A minibinder against a VapC family toxin

The binder covers a largely helical surface, with adjoining loops, on a VapC family toxin from a type II toxin-antitoxin system of Novosphingobium.

Target sequence: MAILIDSSVWIDHFRSPIDAIAGQILAGDVRMHRFVIGELALGSLPDRARFLRFLHALPSIPPSDHEALLAFIGEAALDNKGVGFVDAHLLKACADHGLMLWTHDRRLAEQAERLGLLHTA

Starting binder, 63 residues: MDIKKFEKIKTKSDYEKMKQEVKDHQRKNVVFFGESPKGPSDDTIDYIADFVLSKPKWRLEAQ

Modelled complex:
Amino acid sequence: MAILIDSSVWIDHFRSPIDAIAGQILAGDVRMHRFVIGELALGSLPDRARFLRFLHALPSIPPSDHEALLAFIGEAALDNKGVGFVDAHLLKACADHGLMLWTHDRRLAEQAERLGLLHTA
Amino acid sequence: MDIKKFEKIKTKSDYEKMKQEVKDHQRKNVVFFGESPKGPSDDTIDYIADFVLSKPKWRLEAQ
Repeated sequence: MAILIDSSVWIDHFRSPIDAIAGQILAGDVRMHRFVIGELALGSLPDRARFLRFLHALPSIPPSDHEALLAFIGEAALDNKGVGFVDAHLLKACADHGLMLWTHDRRLAEQAERLGLLHTA
Repeated sequence: MDIKKFEKIKTKSDYEKMKQEVKDHQRKNVVFFGESPKGPSDDTIDYIADFVLSKPKWRLEAQ
């Protein structure tokens, strides 16, 4: 029951703490992706150095090969759905590694649900 | 680890005991990536414990 948490959930946590994240961390269920770290690093982060070090300490899913990602986008009909390039990587990571995606982005959640990859709290 | 135990923290002493339990739990269950082959640093473990406990949920008894 491992989950991949996207940038939107981490950002929302900073605005209004989400107790469920603590539970998932303590259960050992959280997985990280380097592109999520990259997206977060472009924003304003509280206690930036220590927070980024924490994210790098979480078990990480390697990014997919670029050509394999392009094939996945086509096969999963992700074109023209309002999801971004990083979003596609996260969906493929979940599909490949048996993870569920936790996101607060409505359009990404719609695609994750359609693909059977949506984490529901 | 049952996070409902965090509701019982009322003093600095309670917080420090629970924080140590969280740190001990994390050391037993952390899968090692990214930071070093030996796992996260003590500072990172300390940060994670405060993060999980919603640092600082509990104030020092100031008197």

All structures and binding effects here are model predictions, and experiments might show something different. Each mutant is made from the baseline, the best design so far, and compared with it. Every change is in the binder.

What do H25Y and F33E do together? In helix 2, His25 packs against the target's Leu26 and hydrogen-bonds to its backbone, while loop residue Phe33 rests on target Pro59.

Result: Predicted binding is about the same, and the baseline stays. The binder shifts, bringing Tyr25 against target Ala27 and leaving Glu33 grazing Ser60 and His97. The shift may offset the lost contacts.

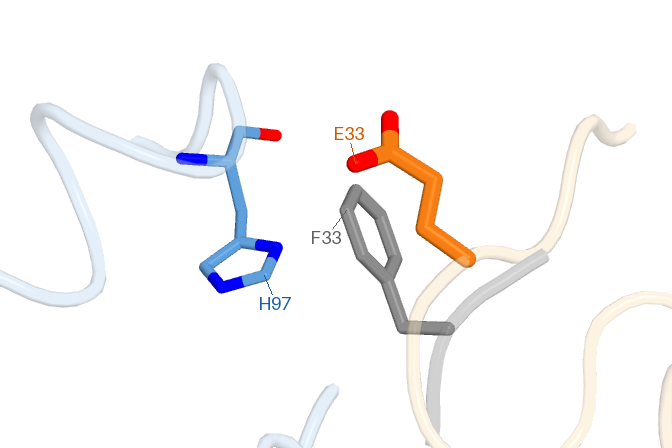
F33E near target His97, with the old side chain in gray, the new one in orange and target residues in blue. Each close-up shows one of several predicted models, with close polar atoms joined by dashes; a bond that most other predictions lack is treated as absent in the text.

How does the pair E35D and I48K fare? Loop residue Glu35 brushes the target's Arg53, His56 and Ala57, and Ile48 in helix 3 packs on target Phe54.

Result: Predicted binding is far weaker, so neither change is kept. No reliable pose emerges. A charge against Phe54 is a plausible cause, but the two effects cannot be separated.

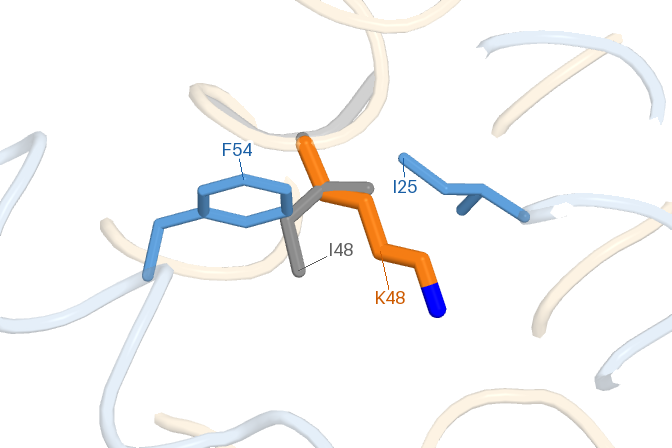
I48K beside target Ile25 and Phe54.

What happens with V52D? Val52, in helix 3, sits against the target's Ala22, Ile25 and Leu26.

Result: The change is expected to reduce affinity sharply and is dropped. The binder cannot be placed with confidence, probably because a carboxylate would lose its water among these nonpolar side chains.

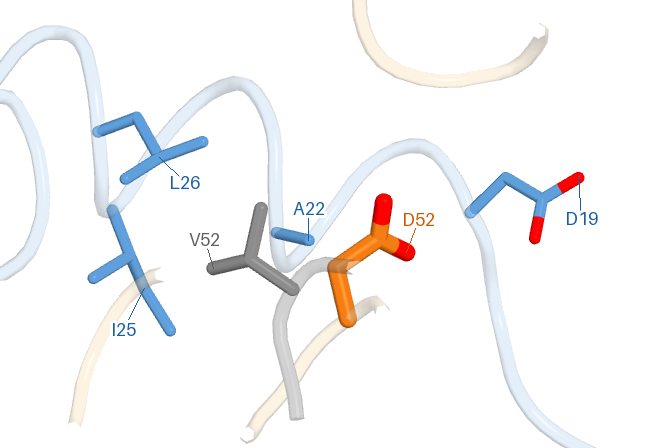
V52D with target Asp19, Ala22, Ile25 and Leu26.

What does F51Y do? The binder's Phe51, in helix 3, nestles among target Trp10, His13, Ile25, Phe51 and Phe54.

Result: This mutant is a far poorer predicted binder and is set aside. Its pose is uncertain. Tyrosine adds only a hydroxyl, which suggests that this mostly hydrophobic pocket lacks room or a partner for it.

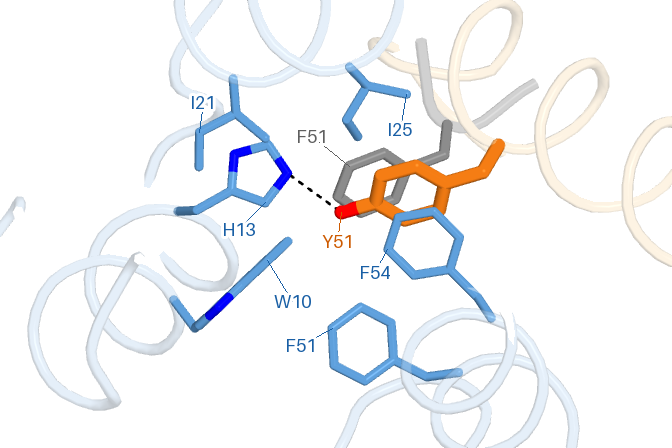
F51Y among target Trp10, His13, Ile25, Phe51 and Phe54.

What comes of combining F32L and F33Y? In the loop, Phe32 has no lasting contact with the target, and Phe33 lies on target Pro59.

Result: Predicted binding is stronger, and this mutant becomes the baseline. Leu32 meets the target's Leu26 and Gly28, while Tyr33 packs on its Ala57. The loop may now fit the surface better, though neither change can be credited alone.

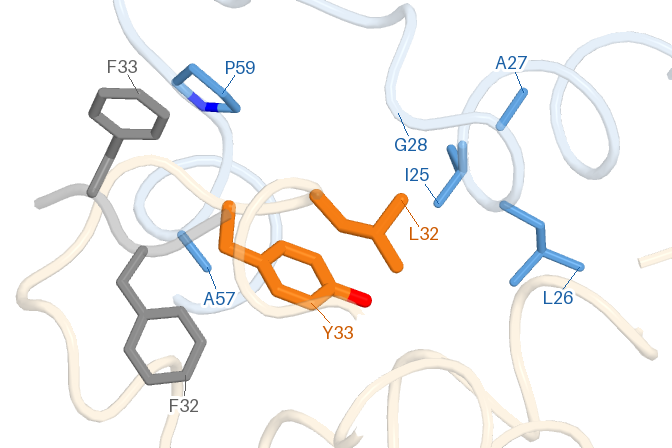
F32L and F33Y near target Leu26, Gly28, Ala57 and Pro59.

How does Y47M affect binding? Tyr47, in helix 3, lies against the target's Asp47, Arg50, Phe51 and Phe54.

Result: It is predicted to impair binding severely, so tyrosine stays. Met47 touches target Arg50, Arg53 and Phe54, but not Asp47 or Phe51. Binder Asp50 gains a salt bridge to Arg50, while binder Asp43 loses one to Arg53. A flexible chain probably cannot replace a broad ring against these aromatic and arginine side chains.

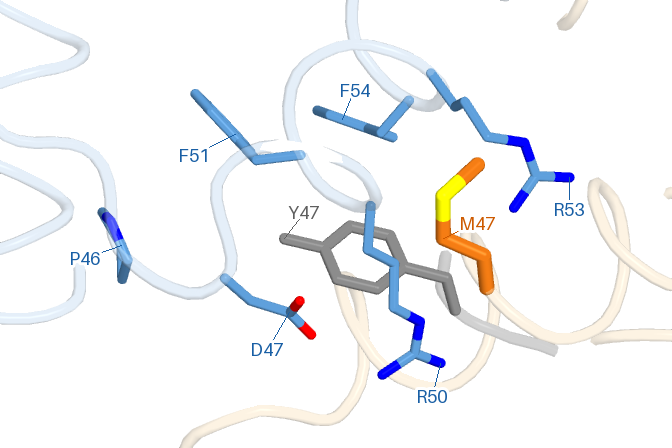
Y47M with target Asp47, Arg50, Phe51, Arg53 and Phe54.

What about E35S with P40K? Both are loop positions near the target's Ala57, which Glu35 now packs on and Pro40 only skims.

Result: The pair is expected to reduce affinity greatly and is discarded. No dependable complex is modelled. Losing proline's rigidity or adding positive charge near the target's arginines could matter, but either change may be responsible.

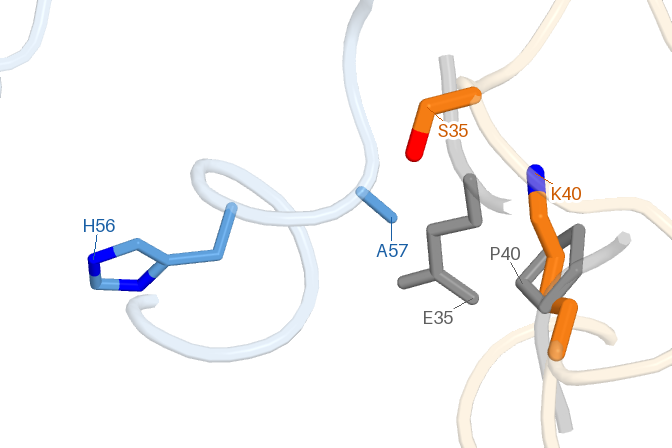
E35S and P40K near target His56 and Ala57.

What is the effect of V52A, which shortens the side chain facing target Ala22, Ile25 and Leu26?

Result: Predicted binding is much weaker, and valine is retained. The pose is again unresolved. Alanine brings no charge, so this site seems to need nonpolar bulk as well.

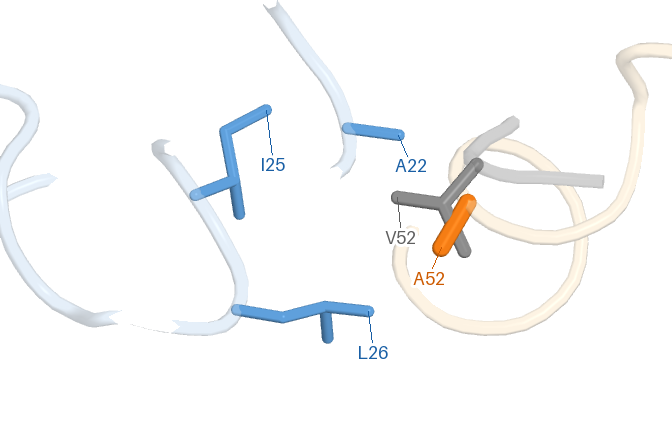
V52A facing target Ala22, Ile25 and Leu26.

How does Y33K fare? Tyr33 packs from its loop onto the target's Ala57.

Result: The mutant is a much poorer predicted binder, with no trustworthy pose, and the baseline stands. Glutamate was tolerated here alongside H25Y, so lysine's positive charge may matter more than the lost ring. The contacts do not settle this.

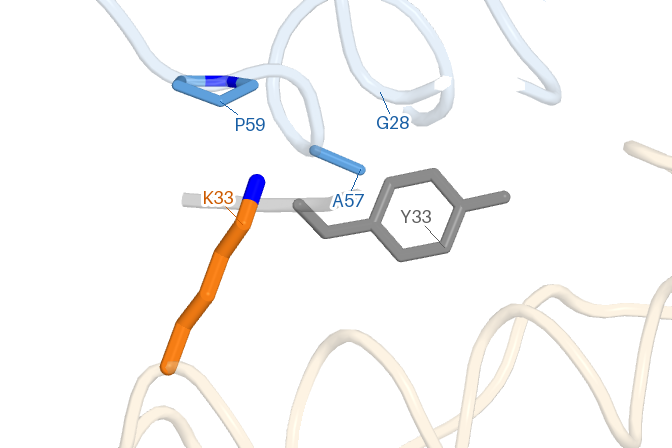
Y33K near target Gly28, Ala57 and Pro59.

What does F51Y do in the present baseline? Binder Phe51 still contacts target Trp10, His13, Ile25, Phe51 and Phe54.

Result: Once more it is predicted to impair binding severely and is not kept. The binder finds no convincing position, consistent with a pocket that accommodates the hydroxyl poorly.

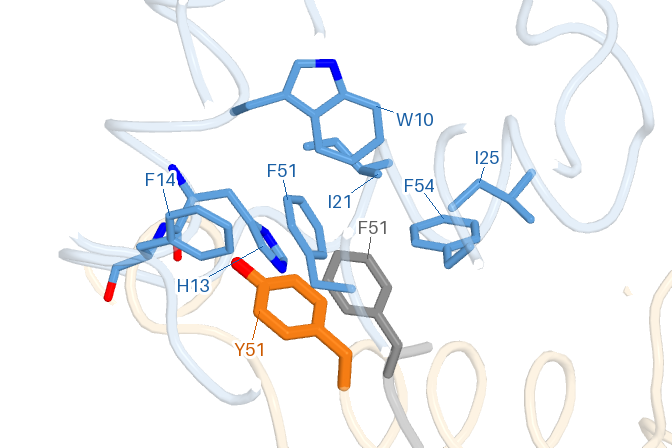
F51Y with target Trp10, His13, Phe14, Ile25 and Phe54.

And F51L, which puts an aliphatic side chain in place of the ring in that same pocket?

Result: Predicted binding is weaker, though less drastically than with tyrosine, and phenylalanine stays. Leu51 keeps target His13 and Phe54 but loses Trp10, Ile25 and Phe51. It appears too small to fill the pocket.

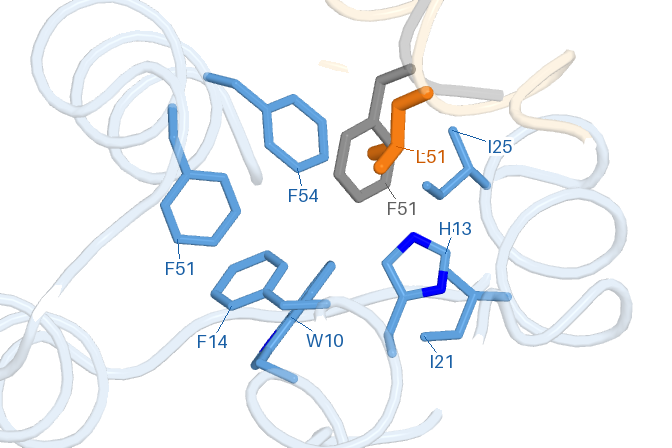
F51L among target Trp10, His13, Ile25, Phe51 and Phe54.

What happens with Q26L? The binder's Gln26, in helix 2, makes no steady contact with the target.

Result: This change is expected to enhance affinity greatly and enters the baseline. The new leucine packs on the target's own Leu26, as does binder Val30. Binder Tyr33 gains packing on target Pro59 and a backbone hydrogen bond to Ala57, while binder Gly34 loses that bond and Leu32 leaves target Gly28. Fuller nonpolar cover of target Leu26 and a reseated loop are likely reasons.

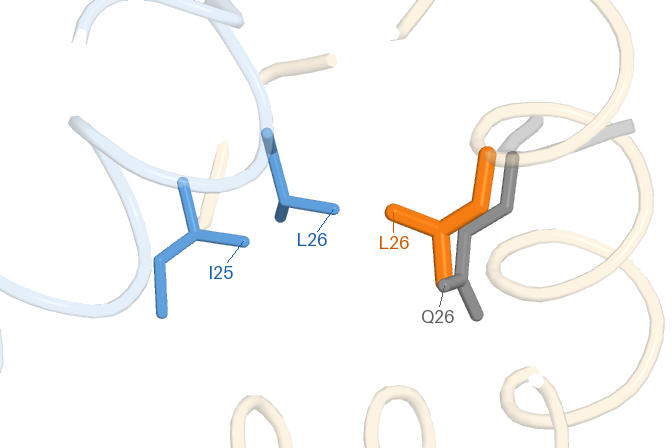
Q26L beside target Ile25 and Leu26.

What does F51V do? It places a short, branched side chain where phenylalanine meets target Trp10, His13, Ile25, Phe51 and Phe54.

Result: The mutant is a poorer predicted binder and is passed over. Val51 reaches only target Phe54. Binder Leu26 and Val52 also lose target Leu26 and Ala22, respectively, suggesting that an underfilled pocket loosens nearby packing.

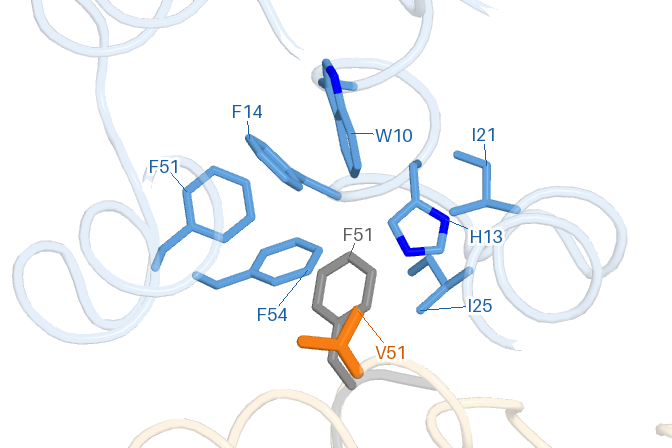
F51V with target Trp10, His13, Ile25, Phe51 and Phe54.

How does V30Y affect the interface? Loop residue Val30 touches the target's Leu26 and Gly28.

Result: Predicted binding is far weaker, so valine remains. Tyr30 holds no steady target contact, and binder Ile3 and Tyr33 lose target Asp19 and Pro59, respectively. The ring may be too large for the space valine occupies.

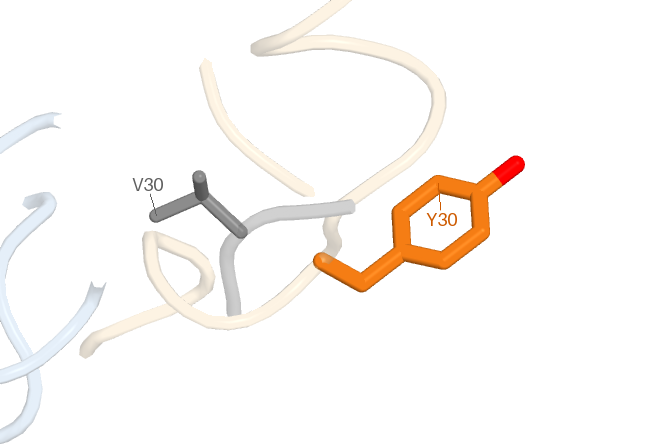
Close-up of V30Y in the binder.

What comes of V52K, where valine contacts target Ala22, Ile25 and Leu26?

Result: It is expected to reduce affinity steeply and is left out. No clear binding arrangement emerges. Taken with aspartate and alanine, this suggests a patch that needs filling and tolerates neither charge.

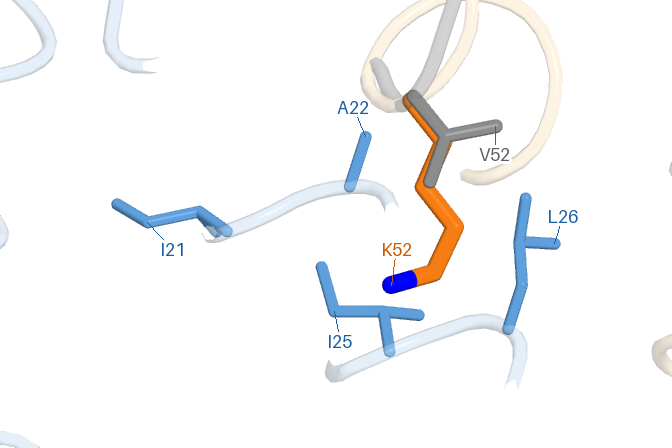
V52K beside target Ile21, Ala22, Ile25 and Leu26.

What about W58E? Trp58, in helix 3, has no persistent contact with the target.

Result: The change is predicted to improve binding and is carried forward. Glu58 packs on target Pro17, and binder Ser54 now touches Pro17 and hydrogen-bonds to target His13, although the contact between the two Leu26 residues is lost. Removing the bulky ring may let this end of the helix settle closer.

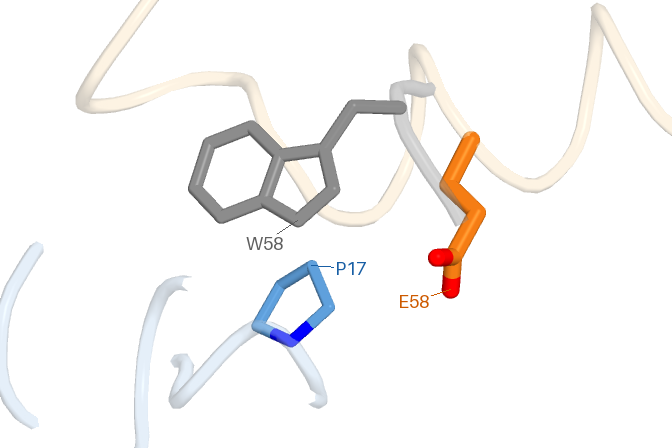
W58E next to target Pro17.

How do S13E and H25Y fare together? In helix 2, Ser13 has no regular target contact, while His25 packs on target Leu26 and hydrogen-bonds to its backbone.

Result: Predicted binding is weaker, and the baseline holds. Glu13 makes no steady contact either, and Tyr25 keeps both interactions, so these contacts do not explain the decline.

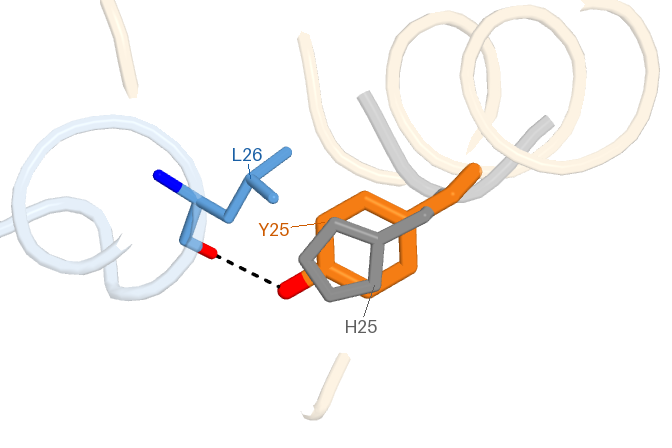
H25Y beside target Leu26.

What does F51S do? It puts a small polar side chain where phenylalanine packs among target Trp10, His13, Ile25, Phe51 and Phe54.

Result: This is a poorer predicted binder and is not adopted. Ser51 merely grazes target His13. Binder Tyr33 gains packing on target Ala57, but Ser54 loses its hydrogen bond to His13 and Ile3 leaves target Gly23. As with leucine and valine, unfilled space seems to cost less than tyrosine's extra reach.

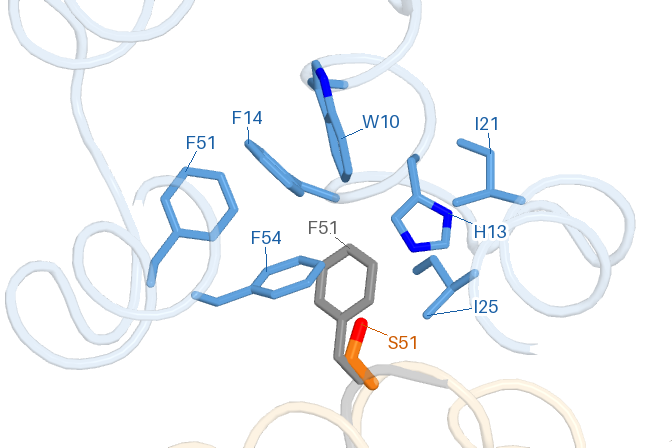
F51S among target Trp10, His13, Ile25, Phe51 and Phe54.

What does H25Y do alone, with His25 packed on target Leu26 and bonded to its backbone?

Result: It is predicted to impair binding, so histidine stays. Tyr25 preserves both interactions, but binder Leu32 loses target Ala57, Tyr33 loses target Pro59, and the backbone hydrogen bond to Ala57 passes from Tyr33 to Gly34. The larger ring may disturb the loop, a cost perhaps masked when F33E accompanied it and the pose shifted.

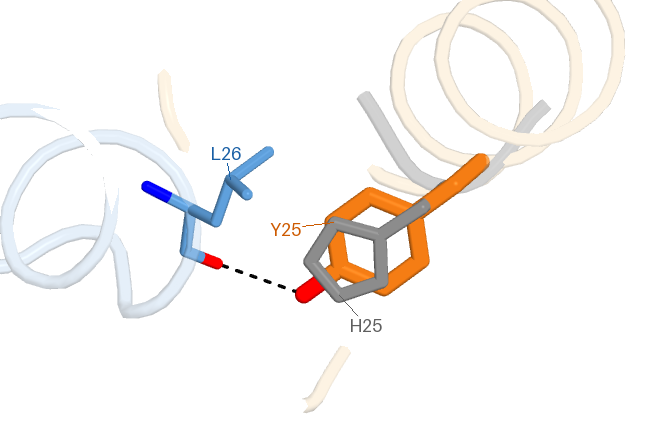
H25Y with target Leu26.

The best design overall carries Q26L, F32L, F33Y and W58E. Its modelled interface is confident, and its predicted binding is far stronger than that of the starting design.

Final binder: MDIKKFEKIKTKSDYEKMKQEVKDHLRKNVVLYGESPKGPSDDTIDYIADFVLSKPKERLEAQ

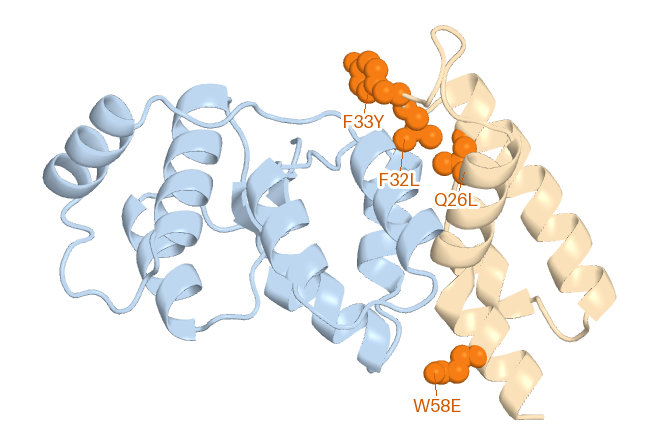
The final complex, with the target in pale blue, the binder in pale orange and side chains that differ from the start as orange spheres.

The predictions favor a hydrophobic core on binder helix 3: phenylalanine at 51 in the pocket lined by target Trp10, His13, Ile25, Phe51 and Phe54, valine at 52 against Ala22, Ile25 and Leu26, and tyrosine at 47 across Arg50, Phe51 and Phe54. Beside this core, binder Ile48 covers target Phe54, and binder Asp43 and Asp46 pair with target Arg50.

Around target Leu26, they favor histidine at binder position 25, leucine at 26 and a compact valine at 30. Leucine at 32 and tyrosine at 33, introduced together, suit the target's Ala57 and Pro59, and glutamate is preferred over tryptophan at 58, beside target Pro17. They weigh against a hydroxyl-bearing ring or a smaller side chain at 51, a charge or lost bulk at 52, methionine at 47, lysine at 33, and tyrosine at 25 or 30.